# Editing a minibinder against V-type ATP synthase subunit E

A tryptophan set among leucines was the most distinctive residue of this binding site, a largely helical surface with arginines and glutamates alongside its hydrophobic side chains. The target was V-type ATP synthase subunit E from Desulfuromonas, or possibly one domain of it.

Target sequence: MEALRRQGEEKTRAVREQAEAEEQKARGEALERLDRLEAEFRERRGRALDEQSGALLGEAAAKMRRVRLEAEHALAERLWSLARDALPRLRGDGYPAAFAGLVGELHPLEWQTVRVNPADRDLAAGHFPGAEIGTDPGIVGGLEAVAPGGKVRVCSTWEKRLERAWDELLPGLFREIRRELEDDDAAAKS

The starting design was a 64-residue minibinder with three helices: MSEEEQAKKIKEFIRALAKEIAEELFGDPGSPKARIYYRVFLRFLRKLFARIAGRPIEKLLEEE

Predicted structure:
């Protein structure tokens, strides 16, 4: 009688212990799945934030490029104004020699008409004795010449020479500024 | 006036102009950036005004 009762109690305990073990295993597996899901969610959120940060940095870089280009344009416009407005200051004791240099660049034609600053009329007449000398107060320095028949025209005014030189030289100006600034930054860091 | 003396006066004019421009644009000519811009403007304006000047003055302005 006692042996059967004890055997029954042992079987009941064994079934309960097995059920508890299976429940603990299922709970453990569920917790592991939850942990993996949480890690995947954090990683996806991290990638989304990194992509958003990259887009914001790209937008900021584009804005900075626009601001730089606008500043360079404003600088170039001001530099042009100052250089052009300074042209009259080149007129001094050496101007007759500068004028002669410009005449020497012309092809050796019998120039029919020559236009110069009103103050340069006599100077031009000396260099072009056979030409009709006209004046234009808009010419700060140099000359404009037209060959017989009007088909060959040369503009060698200071204003036109400045314009041509400007177009040639300006593209290099900002590259040179950036290079000098980069070299200065490198020296400061070393 | 000799061509060399004329070129020298033009170089002095260009130096003064580069200084005026740098002072106008940056205020403090003693700052490191203002000195960089002054140097670059000086070289640029020298090339620019050499093209405005006729020969032989252009050659003299381009010689260092």
């Amino acid at each position: 009688m006692e042996a059967l009762r004890r055997q029954g109690e042992e079987k009941t305990r064994a079934v309960r212990e097995q059920a508890e073990a299976e429940e603990q295993k299922a709970r453990g597996e569920a917790l592991e799945r939850l942990d993996r899901l949480e890690a995947e969610f954090r990683e996806r959120r991290g990638r989304a934030l990194d992509e958003q940060s990259g887009a914001l940095l790209g937008e900021a870089a584009a804005k900075m490029r626009r601001v730089r280009l606008e500043a360079e344009h404003a600088l170039a416009e001001r530099l042009w104004s100052l250089a052009r407005d300074a042209l009259p200051r080149l007129r001094g004791d050496g101007y007759p020699a500068a004028f002669a240099g410009l005449v020497g660049e012309l092809h050796p034609l019998e120039w029919q008409t020559v236009r110069v600053n009103p103050a340069d009329r006599d100077l031009a007449a000396g260099h072009f004795p056979g030409a009709e000398i006209g004046t234009d107060p808009g010419i700060v320095g140099g000359l404009e010449a037209v060959a017989p028949g009007g088909k060959v025209r040369v503009c060698s005014t200071w204003e036109k020479r400045l314009e041509r030189a400007w177009d040639e030289l300006l593209p290099g100006l900002f590259r040179e500024i950036r290079r000098e600034l980069e070299d200065d930054d490198a020296a400061a860091k070393s | 006036m000799s061509e060399e003396e004329q070129a020298k006066k033009i170089k002095e004019f260009i130096r003064a102009l580069a200084k005026e421009i740098a002072e106008e644009l940056f205020g403090d000519p003693g700052s490191p950036k203002a000195r960089i811009y002054y140097r670059v403007f000086l070289r640029f304006l020298r090339k620019l005004f050499a093209r405005i000047a006729g020969r032989p003055i252009e050659k003299l302005l381009e010689e260092e």

A script chose the edits, and each variant was made from and compared with the template, meaning the best design up to that point. All structures and binding effects here were inferred by computation, not observed.

## 1. L45M/I52K

Both edits fell in binder helix 2. L45 only grazed target L79, while I52 nestled among target L87, W158, R161 and L162 and made a backbone hydrogen bond to R161. The pair was predicted to weaken binding greatly and was dropped.

M45 brushed target A83 and L90, K52 traded the isoleucine's contacts for a hydrogen bond to the backbone of target G104, and the binder shifted. A charge probably suited that hydrophobic pocket poorly, although neither edit was tested alone.

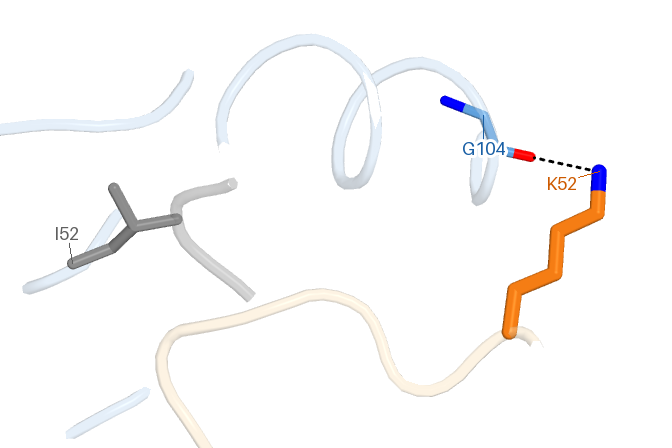
I52K near target G104, with the old binder laid onto the new pose, the old side chain gray, the new one orange and the target residue blue. Each close-up shows one of several predicted models, with close polar atoms joined by dashes; a bond that most other predictions lack is treated as absent in the text.

## 2. R39K

R39, in binder helix 2, formed a salt bridge with target E180. With lysine there, the modelled interaction stayed about the same, and the template was kept. K39 made the same bridge, suggesting that either positive side chain could serve.

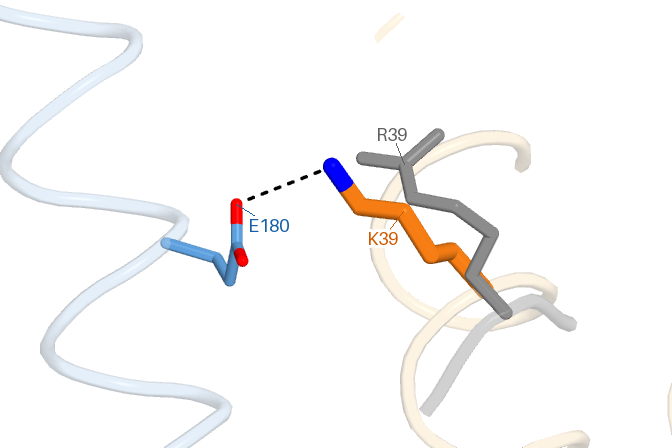
R39K beside target E180.

## 3. Q6E/I21V

In binder helix 1, Q6 lay against target G94 and hydrogen-bonded to its backbone, while I21 touched target L79 and L82. Predicted binding hardly changed, and neither edit was carried forward.

E6 still touched G94 without the hydrogen bond, V21 kept both leucines, and binder F41 gained target L79. The hydrogen bond appeared dispensable in this setting.

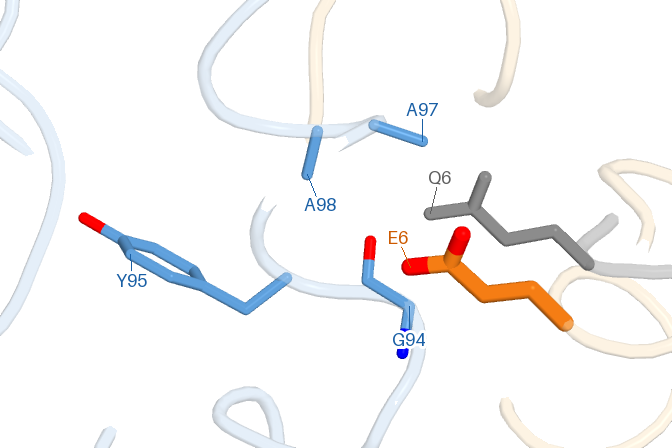
Q6E with target G94, Y95, A97 and A98.

## 4. A53E/G54F

A53, at the end of binder helix 2, lightly touched target L102. G54, in the following loop, skimmed target L102 and E105. Together the edits were predicted to diminish binding, so the template stood.

F54 rested on target G101, while E53 made only faint contact with target L90, A98 and W158. Either a charge in nonpolar surroundings or the loss of a flexible loop glycine could have been responsible.

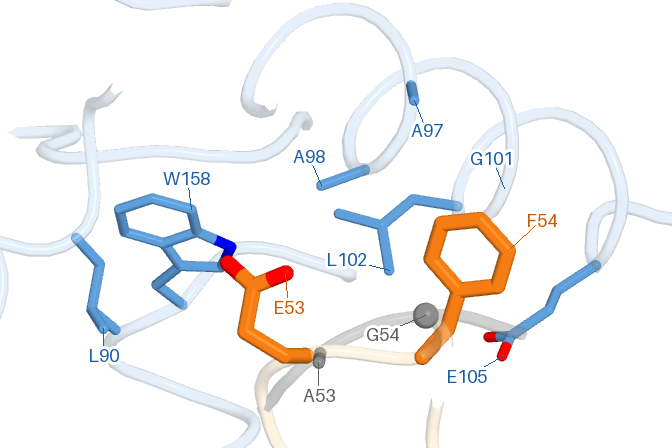
A53E/G54F with target L90, A98, G101, L102, E105 and W158.

## 5. I21V

This edit now came alone, shortening the helix 1 side chain that met target L79 and L82. It left predicted binding essentially unchanged and was not adopted.

V21 still reached both leucines, while binder E24 settled against target R78 and binder F41 against L79. A slightly smaller hydrophobic residue was apparently enough.

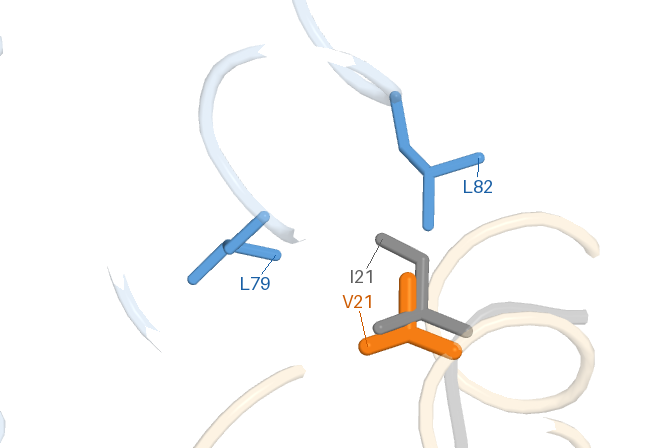
I21V with target L79 and L82.

## 6. I52L

Binder I52, in the pocket lined by target L87, W158, R161 and L162, was replaced by its isomer. The modelled interaction was about as strong as before, and the template kept isoleucine.

L52 lost L87 but retained the other neighbors, and its backbone hydrogen bond moved from R161 to W158. Binder F49 also reached target L162. Preserving size and hydrophobicity probably made the swap tolerable.

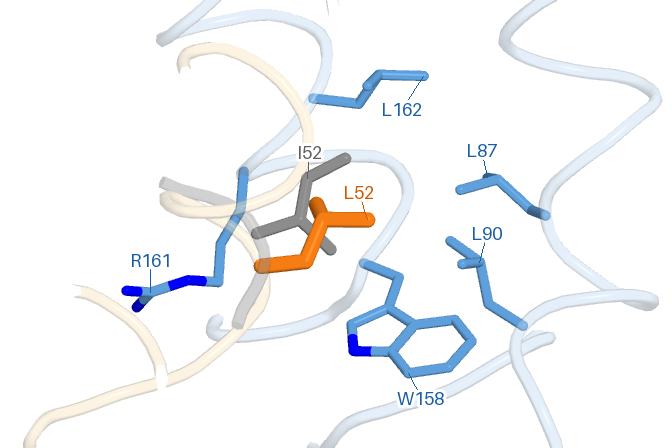
I52L among target L87, L90, W158, R161 and L162.

## 7. E20P/F44W

E20, in binder helix 1, formed a salt bridge with target R89. F44, in helix 2, sat among target L79, W166, L169, L170 and L173. The modelled interaction got weaker, and the variant was set aside.

W44 kept those neighbors and added a hydrogen bond to the L169 backbone. P20 had no lasting contact, and binder Q6, F13 and I21 each lost some packing. Proline may have disturbed helix 1, though a cost from the bulkier tryptophan could not be excluded.

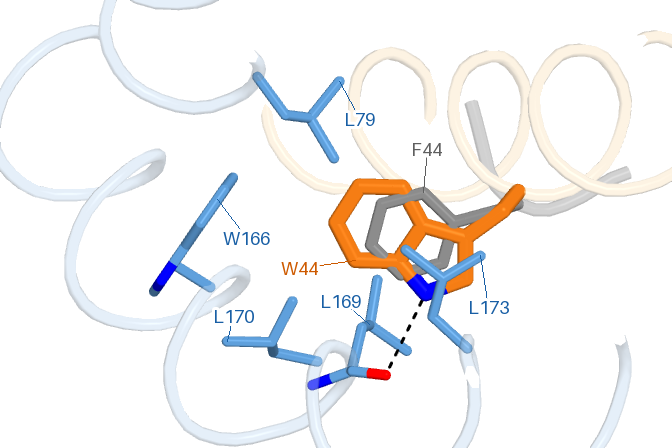
F44W among target L79, W166, L169, L170 and L173.

## 8. A53L

Binder A53 offered just a methyl group, in glancing contact with target L102. Leucine in its place was predicted to strengthen binding, and this variant became the template.

L53 leaned against target W158, although binder F44 lost touch with target L79. The gain belonged to this lone edit, and it probably came from covering more of the tryptophan's nonpolar surface.

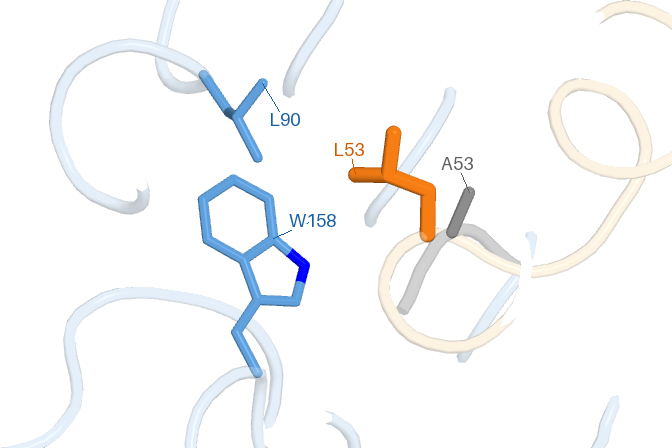
A53L with target L90 and W158.

## 9. V40A/L45Y

In binder helix 2, V40 touched target E176, I177 and E180, while L45 had no consistent partner in this template. The pair was predicted to boost binding, and both edits were carried forward.

Y45 lay against target L79 and hydrogen-bonded to its backbone. A40 kept only I177, and binder R39 lost its bridge to target E180. Tyrosine's reach and hydrogen bonding plausibly outweighed those losses, but the edits were never separated.

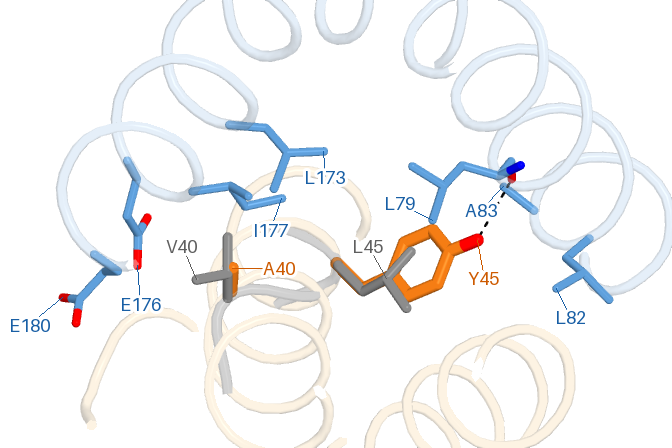
V40A/L45Y with target L79, L82, A83, L173, E176, I177 and E180.

## 10. I21E/I36R

Binder I21, in helix 1, now contacted target L75, R78, L79 and L82. I36, in helix 2, met target E180, L181 and D184. Charging both positions was predicted to weaken binding, so the template stayed.

E21 formed a salt bridge with R78, and R36 with D184, but they lost L75 and L181 respectively. Binder Y37 also let go of target L181, and binder A40 of target I177. The new bridges apparently could not repay the lost hydrophobic packing.

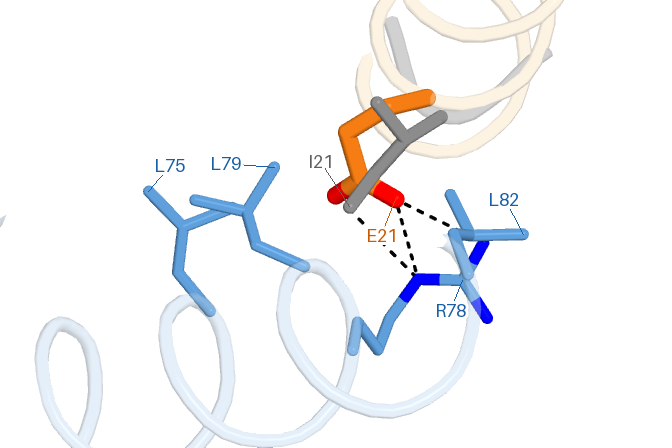
I21E with target L75, R78, L79 and L82.

## 11. R51A

R51, late in binder helix 2, touched target A165, bridged to target E168 and made a backbone hydrogen bond to target R161. Trimming it made little difference to predicted binding, and the template was unchanged.

A51 retained only the backbone bond, which needs no particular side chain. The salt bridge seemed to contribute little, perhaps because water competes well for such charges.

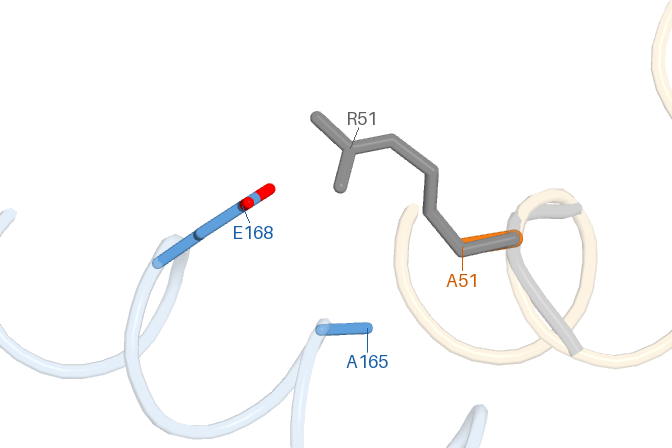
R51A with target A165 and E168.

## 12. K33R/R51H

Near opposite ends of binder helix 2, K33 rested on target L181 and R51 engaged target R161, A165 and E168. The modelled interaction held roughly level, and neither edit was kept.

R33 still met L181. H51 preserved the backbone bond to R161 and the A165 contact but not the E168 bridge, again suggesting that this bridge was optional.

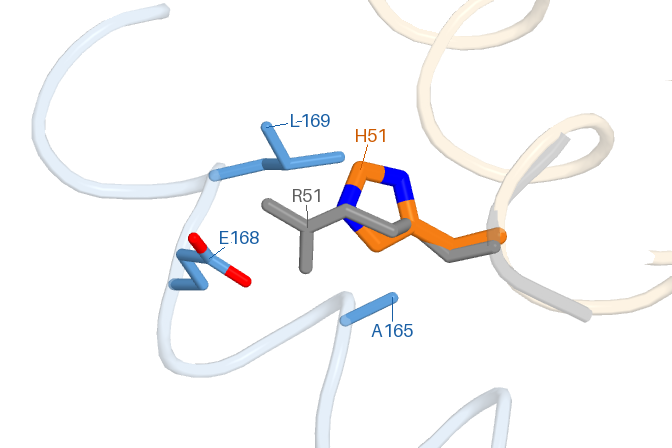
R51H with target A165, E168 and L169.

## 13. K47V/L48R

In binder helix 2, K47 lay along target L169, and L48 fitted among target L162, A165, W166 and L169. These edits were predicted to diminish binding sharply and were discarded.

V47 made no stable contact, and R48 kept only L169. Nearby, binder I52 lost target L87 while gaining R161, and binder R51 lost its salt bridge. Putting arginine into a hydrophobic patch was the likeliest cause, though K47V may have contributed.

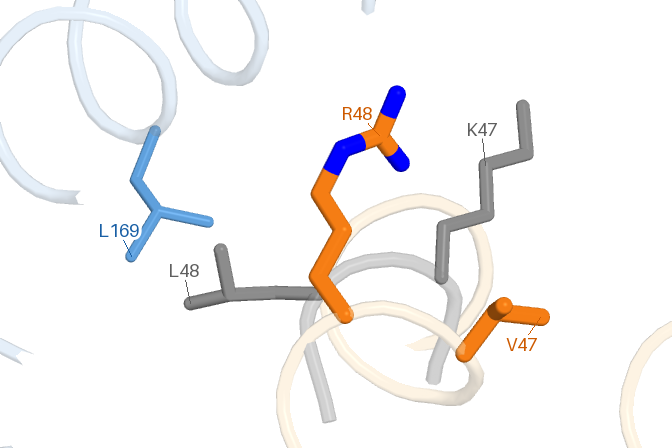
K47V/L48R near target L169, with the old binder laid onto the new pose.

## 14. E24K/F49H

E24, in binder helix 1, paired with target R78, and F49, in helix 2, covered target A83 and L90. With both replaced, the modelled interaction got weaker, leaving the template in place.

K24 touched target A71 instead, and H49 kept only L90. The binder shifted, with its F13 leaving target A86 and R89 for L82. The reversed charge near R78, the more polar ring at position 49, or both could have unsettled the fit.

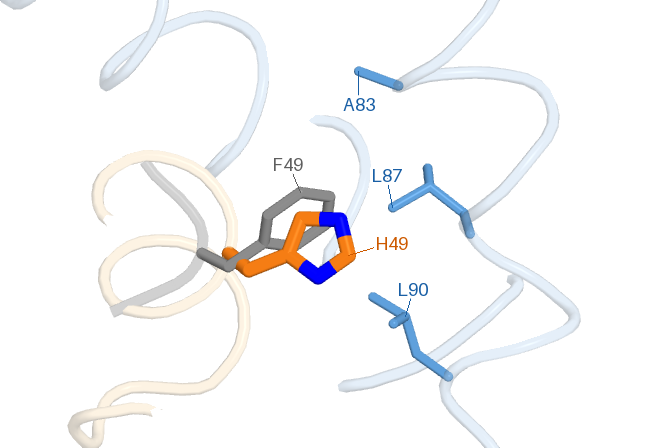
F49H with target A83, L87 and L90.

## 15. F13I/I57F

F13, in binder helix 1, lay across target A86, R89 and L90, whereas I57, in helix 3, had no regular contact. This variant was predicted to strengthen binding and became the template.

I13 kept only R89, but F57 reached target G94 and A98. Binder E3 gained target A97, and binder Q6 met target G92 and hydrogen-bonded to the L90 backbone. The new ring may have suited the surface left open by small target residues, or the smaller I13 may have let helix 1 settle differently.

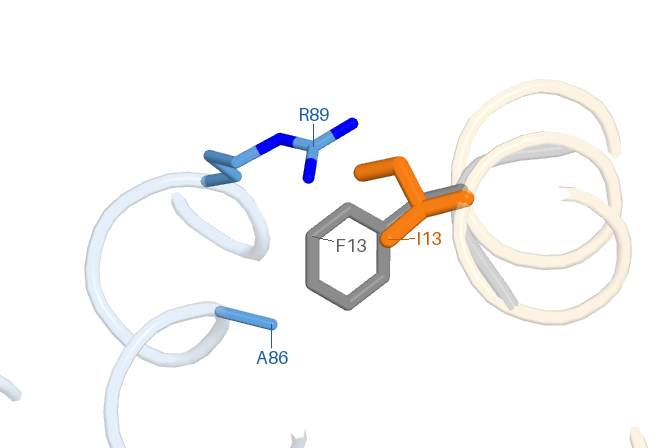
F13I with target A86 and R89, the old binder laid onto the new pose.

## 16. E20Q

In this template, E20 of binder helix 1 formed its salt bridge with target R78. Removing the charge left predicted binding about the same, and the edit was not kept.

Q20 only skimmed target R78 and L82. The bridge seemed expendable, which fitted the idea that variant 7 suffered from something beyond a lost charge.

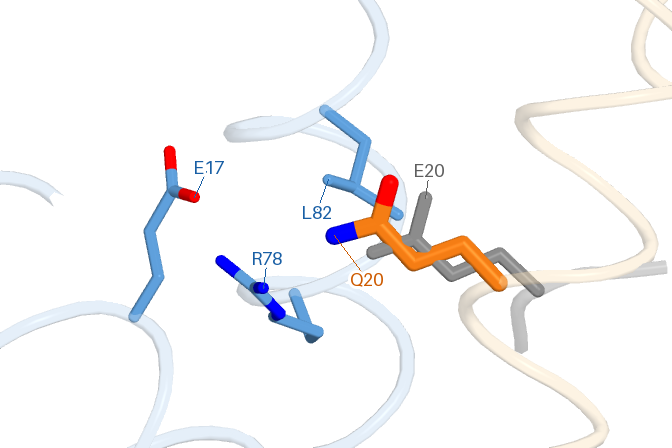
E20Q with target E17, R78 and L82.

## The final design

Variant 15 was the best overall, carrying F13I/V40A/L45Y/A53L/I57F. Together these edits were predicted to boost binding greatly over the start.

Final sequence: MSEEEQAKKIKEIIRALAKEIAEELFGDPGSPKARIYYRAFLRFYRKLFARILGRPFEKLLEEE

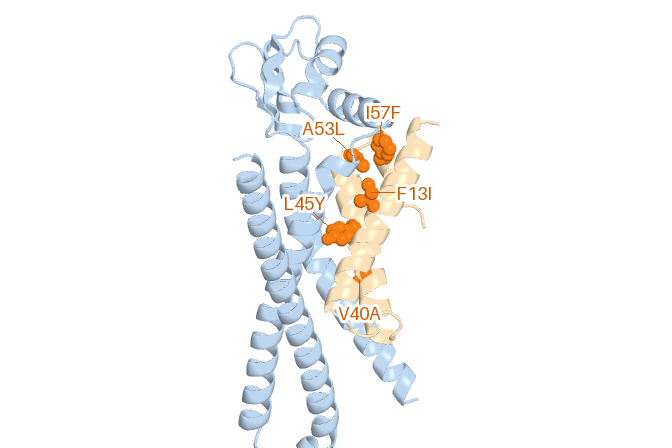
The final complex, with the target pale blue, the binder pale orange and the side chains that differ from the start as orange spheres.

## What this target wants from a binder

The predictions favored a hydrophobic face on binder helix 2. F41, F44 and L48 covered the target's leucine-rich surface around W166, F49 met target A83 and L90, and I52 and L53 lay against target W158. Isoleucine or leucine served at position 52, and leucine at 53 was the only gain traced to a single edit. Aromatic residues were favored within pairs of edits: Y45 with a small A40, and F57 with I13.

On binder helix 1, the models accepted isoleucine or valine at position 21, against target L79 and L82. Several charged binder positions looked flexible: lysine served at 39, and the salt bridges from 20 and 51 could each go at little predicted cost.

The predictions argued most strongly against positive charges at binder positions 48 and 52. They also disfavored variants carrying E20P/F44W, I21E/I36R, E24K/F49H or A53E/G54F. All these losses came from paired edits, so individual blame remained uncertain, but the pattern favored intact helices and preserved hydrophobic packing over extra salt bridges.